# Designing a nanobody against an archaeal acetyltransferase

Our target is an amino-acid N-acetyltransferase from Archaea, possibly just one domain of it.

Target sequence: MDIDIRKATQSDLKDIRTILSFYYLDTENVEINLPEFIVAQTNNKIIGCACLDLGDVVELRSIAILPSYRNRGAGSKLVYAILKRAQDLTDTVYLRTTSPVFFEKKGFVWLQNREKKIIWKDCVQCDKYDICRQTVMQKSF

Starting nanobody: EVQLVESGGGLVQAGGSLRLSCVASGITIGNRAMAWYRQPPGNERDWVATIFRKVPTYADSVKGRFTVSRDNAKNTLYLQMNSLEPEDTATYYCWDYASKIWGQGTLVTVSS

The predicted pose of the binder on its target:
Amino acid sequence: MDIDIRKATQSDLKDIRTILSFYYLDTENVEINLPEFIVAQTNNKIIGCACLDLGDVVELRSIAILPSYRNRGAGSKLVYAILKRAQDLTDTVYLRTTSPVFFEKKGFVWLQNREKKIIWKDCVQCDKYDICRQTVMQKSF
Amino acid sequence: EVQLVESGGGLVQAGGSLRLSCVASGITIGNRAMAWYRQPPGNERDWVATIFRKVPTYADSVKGRFTVSRDNAKNTLYLQMNSLEPEDTATYYCWDYASKIWGQGTLVTVSS
Repeated sequence: MDIDIRKATQSDLKDIRTILSFYYLDTENVEINLPEFIVAQTNNKIIGCACLDLGDVVELRSIAILPSYRNRGAGSKLVYAILKRAQDLTDTVYLRTTSPVFFEKKGFVWLQNREKKIIWKDCVQCDKYDICRQTVMQKSF
Repeated sequence: EVQLVESGGGLVQAGGSLRLSCVASGITIGNRAMAWYRQPPGNERDWVATIFRKVPTYADSVKGRFTVSRDNAKNTLYLQMNSLEPEDTATYYCWDYASKIWGQGTLVTVSS
């Protein structure tokens, strides 16, 4: 299966929102952050996306693959591409995930939950249990 | 409280130039990710340019004509707009990615 990774365009917005909604991920901020989205495409179908959040820290966010296309290398290709961009911007990239083993294989290391609160102020308020239950990881370049 | 105030808009002839400013307060713009967007009359906001640290990126429609920059001493983000076209007519907004705050906008009108 040939999977191409490319920058998202405005025409991808609906497909990105659809993919993210399967995982109950944030769809409200997709349009504003679109310049930092990339998509995975096969046979003219958008099957996955990822975003680099350029906030107080540089965070890899919104990684999602359509369920029927998982475990076919699209996730790894998205992570590789977004890490190449992150390397040009910062010494350290962060993420929050429920799939820490996958990212450990990509060179990320676990962080303690105390460090999570220091890095992300929104986790201090604990209104969103999914966010607070995620594993915080980092990769240094 | 974070505030962003745009200025420098106005009426300009096609082929002309303008420089927009976005003065920030409540934050130090430093190396933050910041962007310019524009909203043409009756349309949604369109991305124009982003700067993060030393890396500017541009929408295809403005590449080679517009330059985003900043002056940290003045805590100000700039958009230099050259070779303006009537299609560049819009209200221009600055955006701070971290605080998710918009400015109030400055109107640019390009006449033919």

The site we will look at brings together helical residues, including I32, E36 and L89, a strand carrying D53 and L54, and loop residues such as D56 and T90. Numbering runs sequentially along each chain, without an antibody scheme. Every structure and binding effect here is a model prediction, not an experimental finding.

We compare each trial with the parent sequence, meaning the best design so far. At the outset, the model cannot place the nanobody reliably on the target.

## 1. F52L

We begin in CDR2 with F52L, and predicted affinity is essentially unchanged. The leucine is modelled against target L54 and L89, a reasonable hydrophobic match, but that brings no overall advantage. We keep the parent sequence.

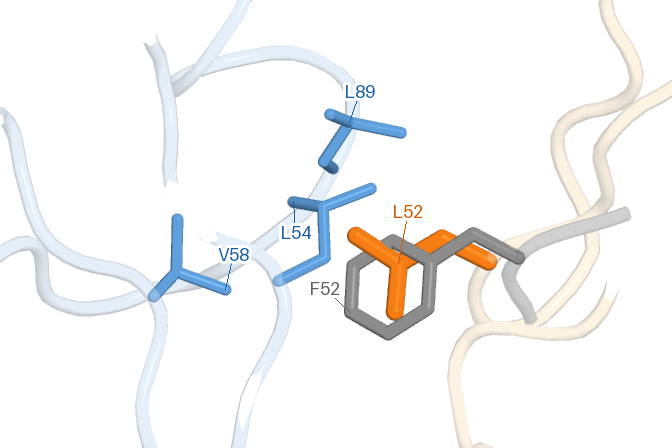
F52L beside target L54, V58 and L89, with the old side chain gray, the new one orange and target residues blue. Each close-up shows one of several predicted models, with close polar atoms joined by dashes; the description keeps to bonds found in a majority of the models.

## 2. F52Y and Y97F

Next we pair F52Y with Y97F in CDR3, and the model finds binding about as likely as before. Y52 rests on target V58 and L89, and F97 on target L54. Both rings find nonpolar partners, yet neither mutation is carried forward.

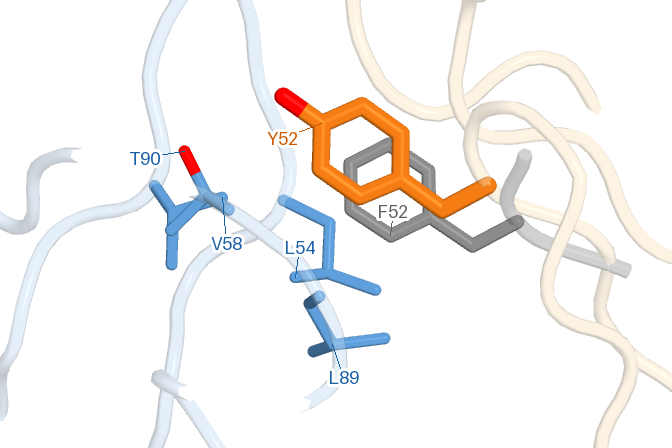
F52Y with target L54, V58, L89 and T90.

## 3. W95Y and K100Q

With W95Y and K100Q, both in CDR3, predicted affinity falls. One shrinks an aromatic ring and the other removes a positive charge. Neither design has a dependable placement, so contacts cannot explain the drop, and we discard the pair.

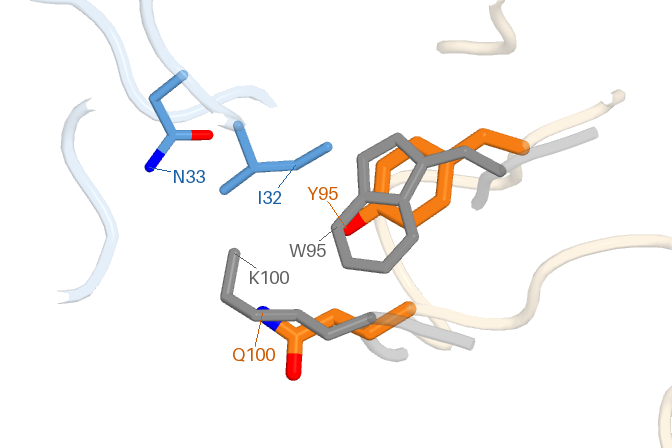
K100Q and W95Y with target I32 and N33.

## 4. R53K and W95Y

Combining R53K in CDR2 with W95Y leaves predicted affinity about level. The placement remains uncertain, so we learn little about what either position needs. The parent sequence stands.

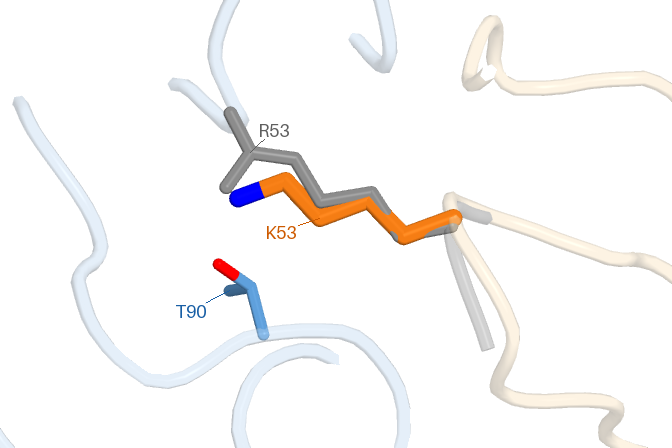
R53K near target T90, with the old binder laid onto the new pose.

## 5. V55M and A98N

V55M in CDR2 and A98N in CDR3 make no real difference to predicted binding. A longer hydrophobic side chain and a new amide still leave the nanobody without a settled position, and we drop both.

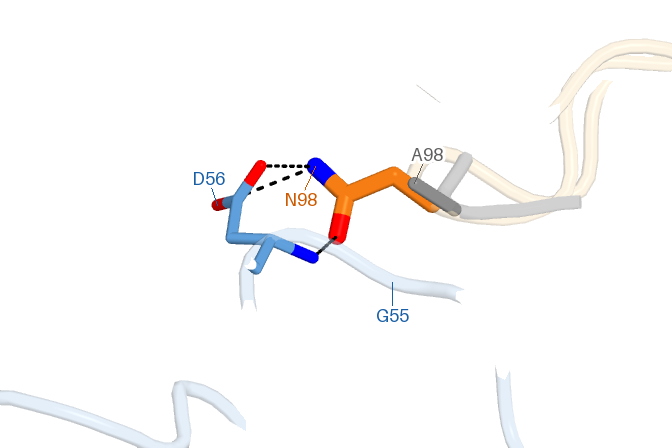
A98N with target G55 and D56.

## 6. V55E and Y97R

Now we make V55E and Y97R, and the nanobody is more likely to bind, by the model. A defined interface emerges. R97 forms a salt bridge with target D53 and lies against L54, while E55 touches target L89.

Arginine seems well suited here, offering a charged tip to the aspartate and a hydrocarbon stem to the leucine. The mutations arrive together, though, so we cannot divide the credit. This becomes the parent sequence.

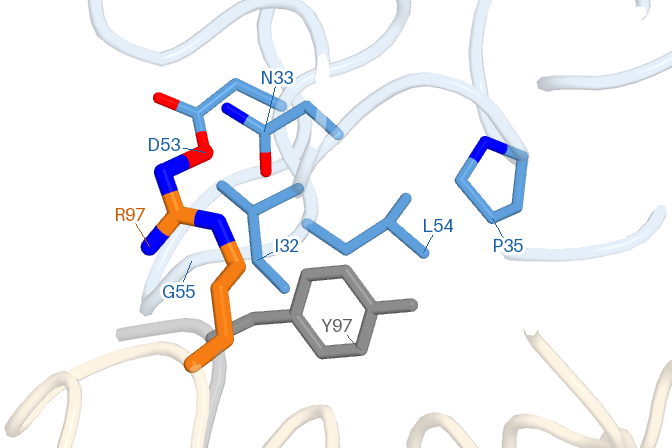
Y97R among target I32, N33, P35, D53, L54 and G55.

## 7. A33V and R53L

A33V in CDR1, together with R53L, sends predicted affinity sharply down. In the parent sequence, A33 sits against target L54, and R53 hydrogen-bonds to target T90 and the backbone of D56 and L89. The variant loses its reliable placement.

Leucine's side chain cannot make those bonds, and valine may crowd L54. Either could be responsible, and we keep neither.

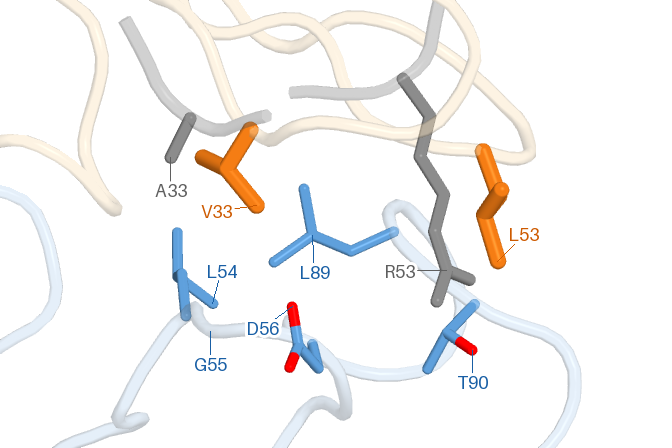
R53L and A33V with target L54, G55, D56, L89 and T90.

## 8. R53H

On its own, R53H makes binding far less likely, by the model, which can no longer settle on a position for the nanobody. Histidine can form hydrogen bonds, but it is shorter and mostly neutral, so it probably cannot span target D56, L89 and T90 as arginine does. We retain R53.

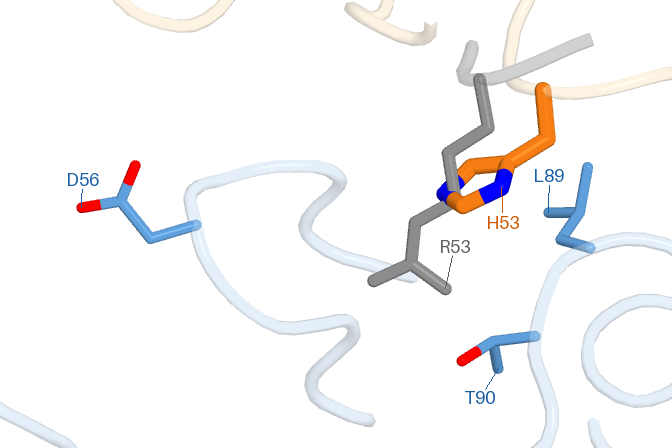
R53H with target D56, L89 and T90.

## 9. A98R

Back in CDR3, we try A98R, and predicted affinity rises. Alanine had no consistent partner on the target. Arginine reaches target D56, lies against it and forms a salt bridge.

Because this is a single mutation, we can credit it directly, and the new charge pairing is the likely reason. R98 joins the parent sequence.

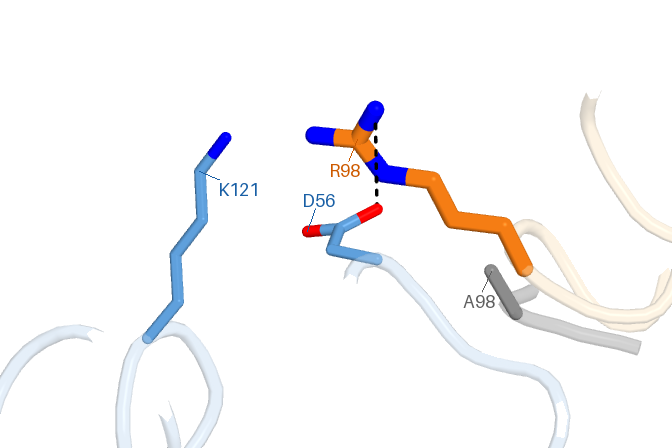
A98R with target D56 and K121.

## 10. R53K

Here we make R53K alone, and predicted affinity falls steeply. The parent's R53 hydrogen-bonds to target T90 and the L89 backbone, whereas with lysine the placement becomes uncertain.

The charge is preserved, so the position probably needs the reach and spread of hydrogen-bond donors that arginine's guanidinium group provides. In trial 4, there was no established interface for this mutation to disrupt. Arginine stays.

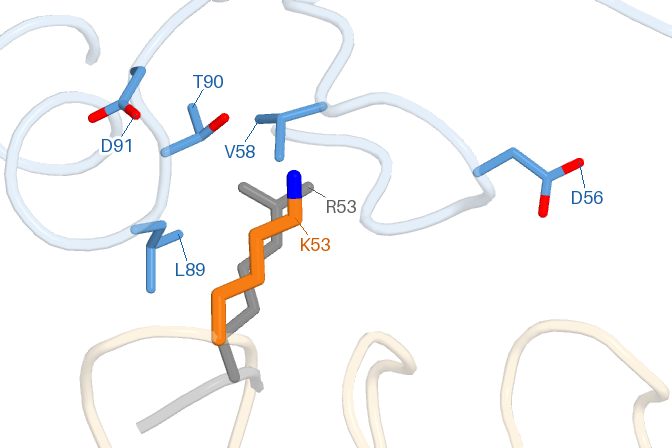
R53K with target D56, V58, L89, T90 and D91.

## 11. F52V and E55S

Two CDR2 mutations, F52V and E55S, leave the nanobody much less likely to bind, by the model. In the parent sequence, F52 covers target L54, V58 and L89, while E55 touches L89 and now also forms a salt bridge with target R85.

The variant has no trustworthy placement. Both replacements are smaller and plausibly leave that hydrophobic patch uncovered, although we cannot separate their effects. We reject the pair.

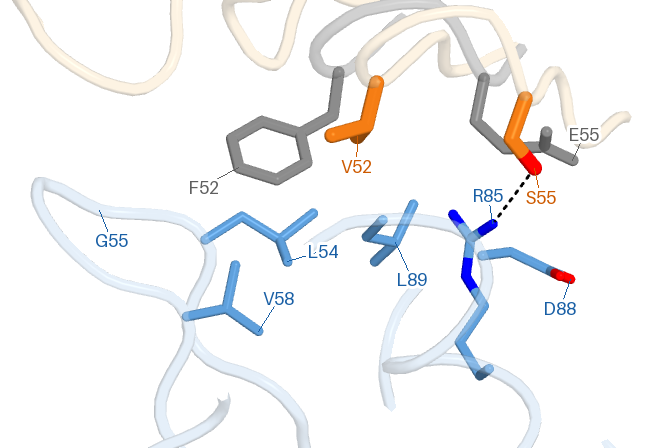
F52V and E55S with target L54, G55, V58, R85, D88 and L89.

## 12. T50R and R98N

When we combine T50R in CDR2 with R98N, predicted affinity falls. T50 only grazed target E36. R50 forms a salt bridge with it and contacts L54, but also brings positive charge close to target R85.

Meanwhile, N98 gives up the salt bridge to target D56. Binder R32 picks up that partner, and binder A33 gains a backbone hydrogen bond with target L54. Losing R98, repulsion from R85, or both may outweigh these additions, so new contacts alone do not guarantee progress. The parent sequence is unchanged.

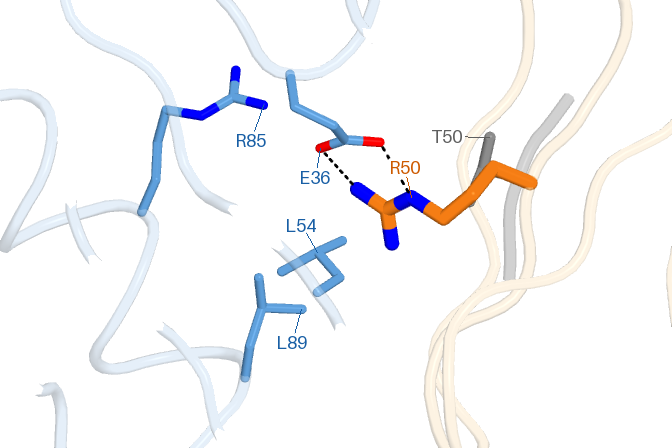
T50R with target E36, L54, R85 and L89.

## 13. R53T and W95Y

R53T with W95Y produces a large fall in predicted affinity. Beforehand, R53 bonds to target T90 and the L89 backbone, and W95 leans on target I32. Afterwards, the model cannot position the nanobody with any certainty.

Threonine's short reach could be explanation enough, given the single mutations at 53, so the cost of W95Y remains unknown. Neither is kept.

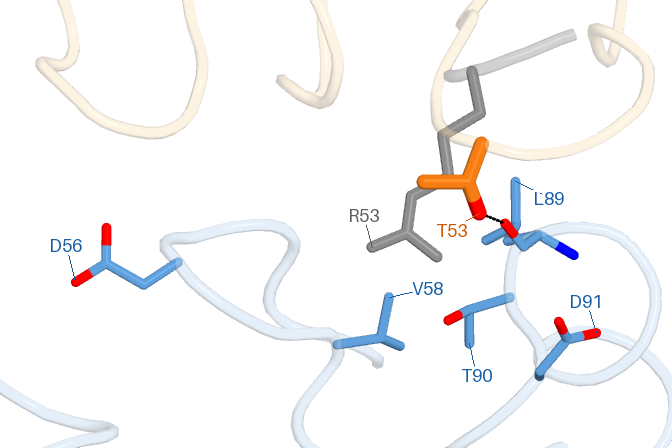
R53T with target D56, V58, L89, T90 and D91.

## 14. E55Q and T57Y

With E55Q and T57Y in CDR2, the model rates the nanobody more likely to bind. Q55 keeps the contact with target L89 but loses the salt bridge to R85. T57 merely brushed R85, whereas the longer Y57 hydrogen-bonds to target E36. Binder R53 also shifts its backbone partner from target L89 to D56.

Tyrosine's hydroxyl may help, and removing a negative charge may suit this acidic site, but neither is tested alone. The R85 salt bridge appears dispensable in this combination. We carry both mutations forward.

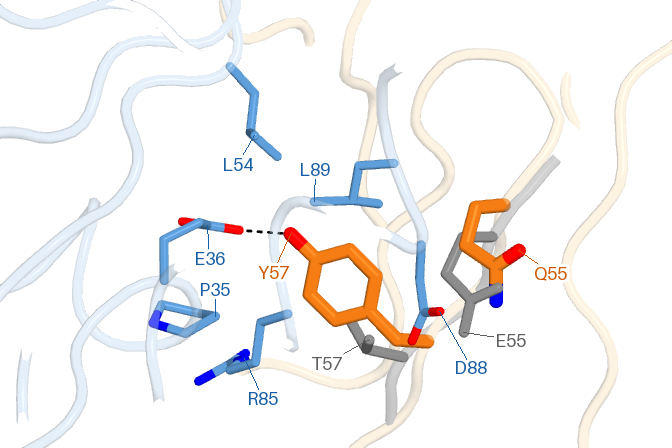
T57Y and E55Q with target P35, E36, L54, R85, D88 and L89.

## 15. F52R and R53K

F52R with R53K makes predicted affinity drop sharply. The parent's F52 lies on target L54, V58 and L89, and its R53 bonds to T90 and the D56 backbone. The variant no longer holds a dependable position.

A charge is probably a poor match for that hydrophobic patch, but R53K was already very costly alone, so we cannot judge F52R separately. We keep the parent sequence.

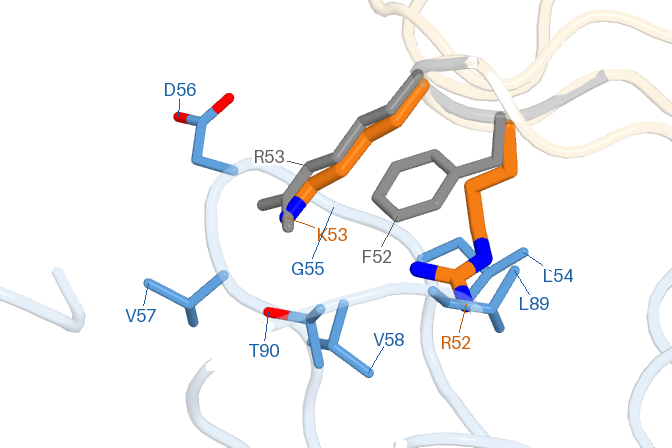
F52R and R53K with target L54, G55, D56, V57, V58, L89 and T90, the variant laid onto the earlier design's pose.

## The resulting design

Our best design comes from trial 14 and differs from the start by V55Q, T57Y, Y97R and A98R. It is far more likely to bind, by the model, although confidence in its interface is only moderate.

Final sequence: EVQLVESGGGLVQAGGSLRLSCVASGITIGNRAMAWYRQPPGNERDWVATIFRKQPYYADSVKGRFTVSRDNAKNTLYLQMNSLEPEDTATYYCWDRRSKIWGQGTLVTVSS

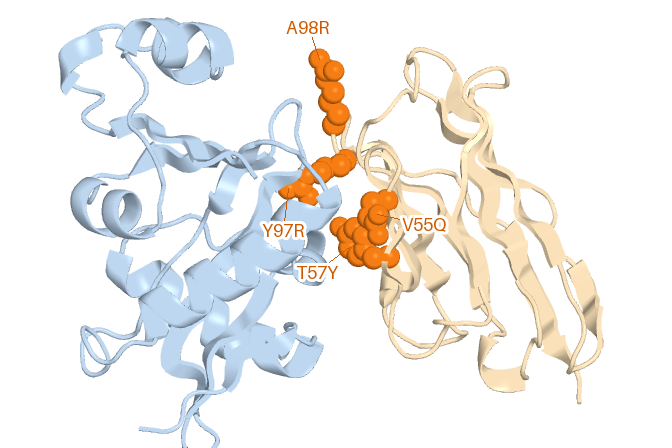
The final complex, with the target pale blue, the binder pale orange and side chains that differ from the start as orange spheres.

So what does this target want? The predictions favor arginines facing its acidic residues. Binder R98 pairs with target D56, while R97 pairs with E36 and D53 and hydrogen-bonds to N33. Position 53 appears to need arginine specifically, reaching target T90 and the nearby backbone.

They also favor nonpolar cover, with F52 over target L54, V58 and L89, and A33 beside L54. Binder Y37, W95 and W102 surround target I32, and W47 meets P35, though none is tested alone. Q55 against target L89 and Y57 bonding to E36 are favored as a pair.

The predictions argue against replacing R53, even with lysine, and more tentatively against shrinking 52 and 55 together or placing positive charge near target R85. Like charges also remain close between binder E44 and target E31, and between binder K63 and target K7. Whether relieving them would raise predicted affinity is untested.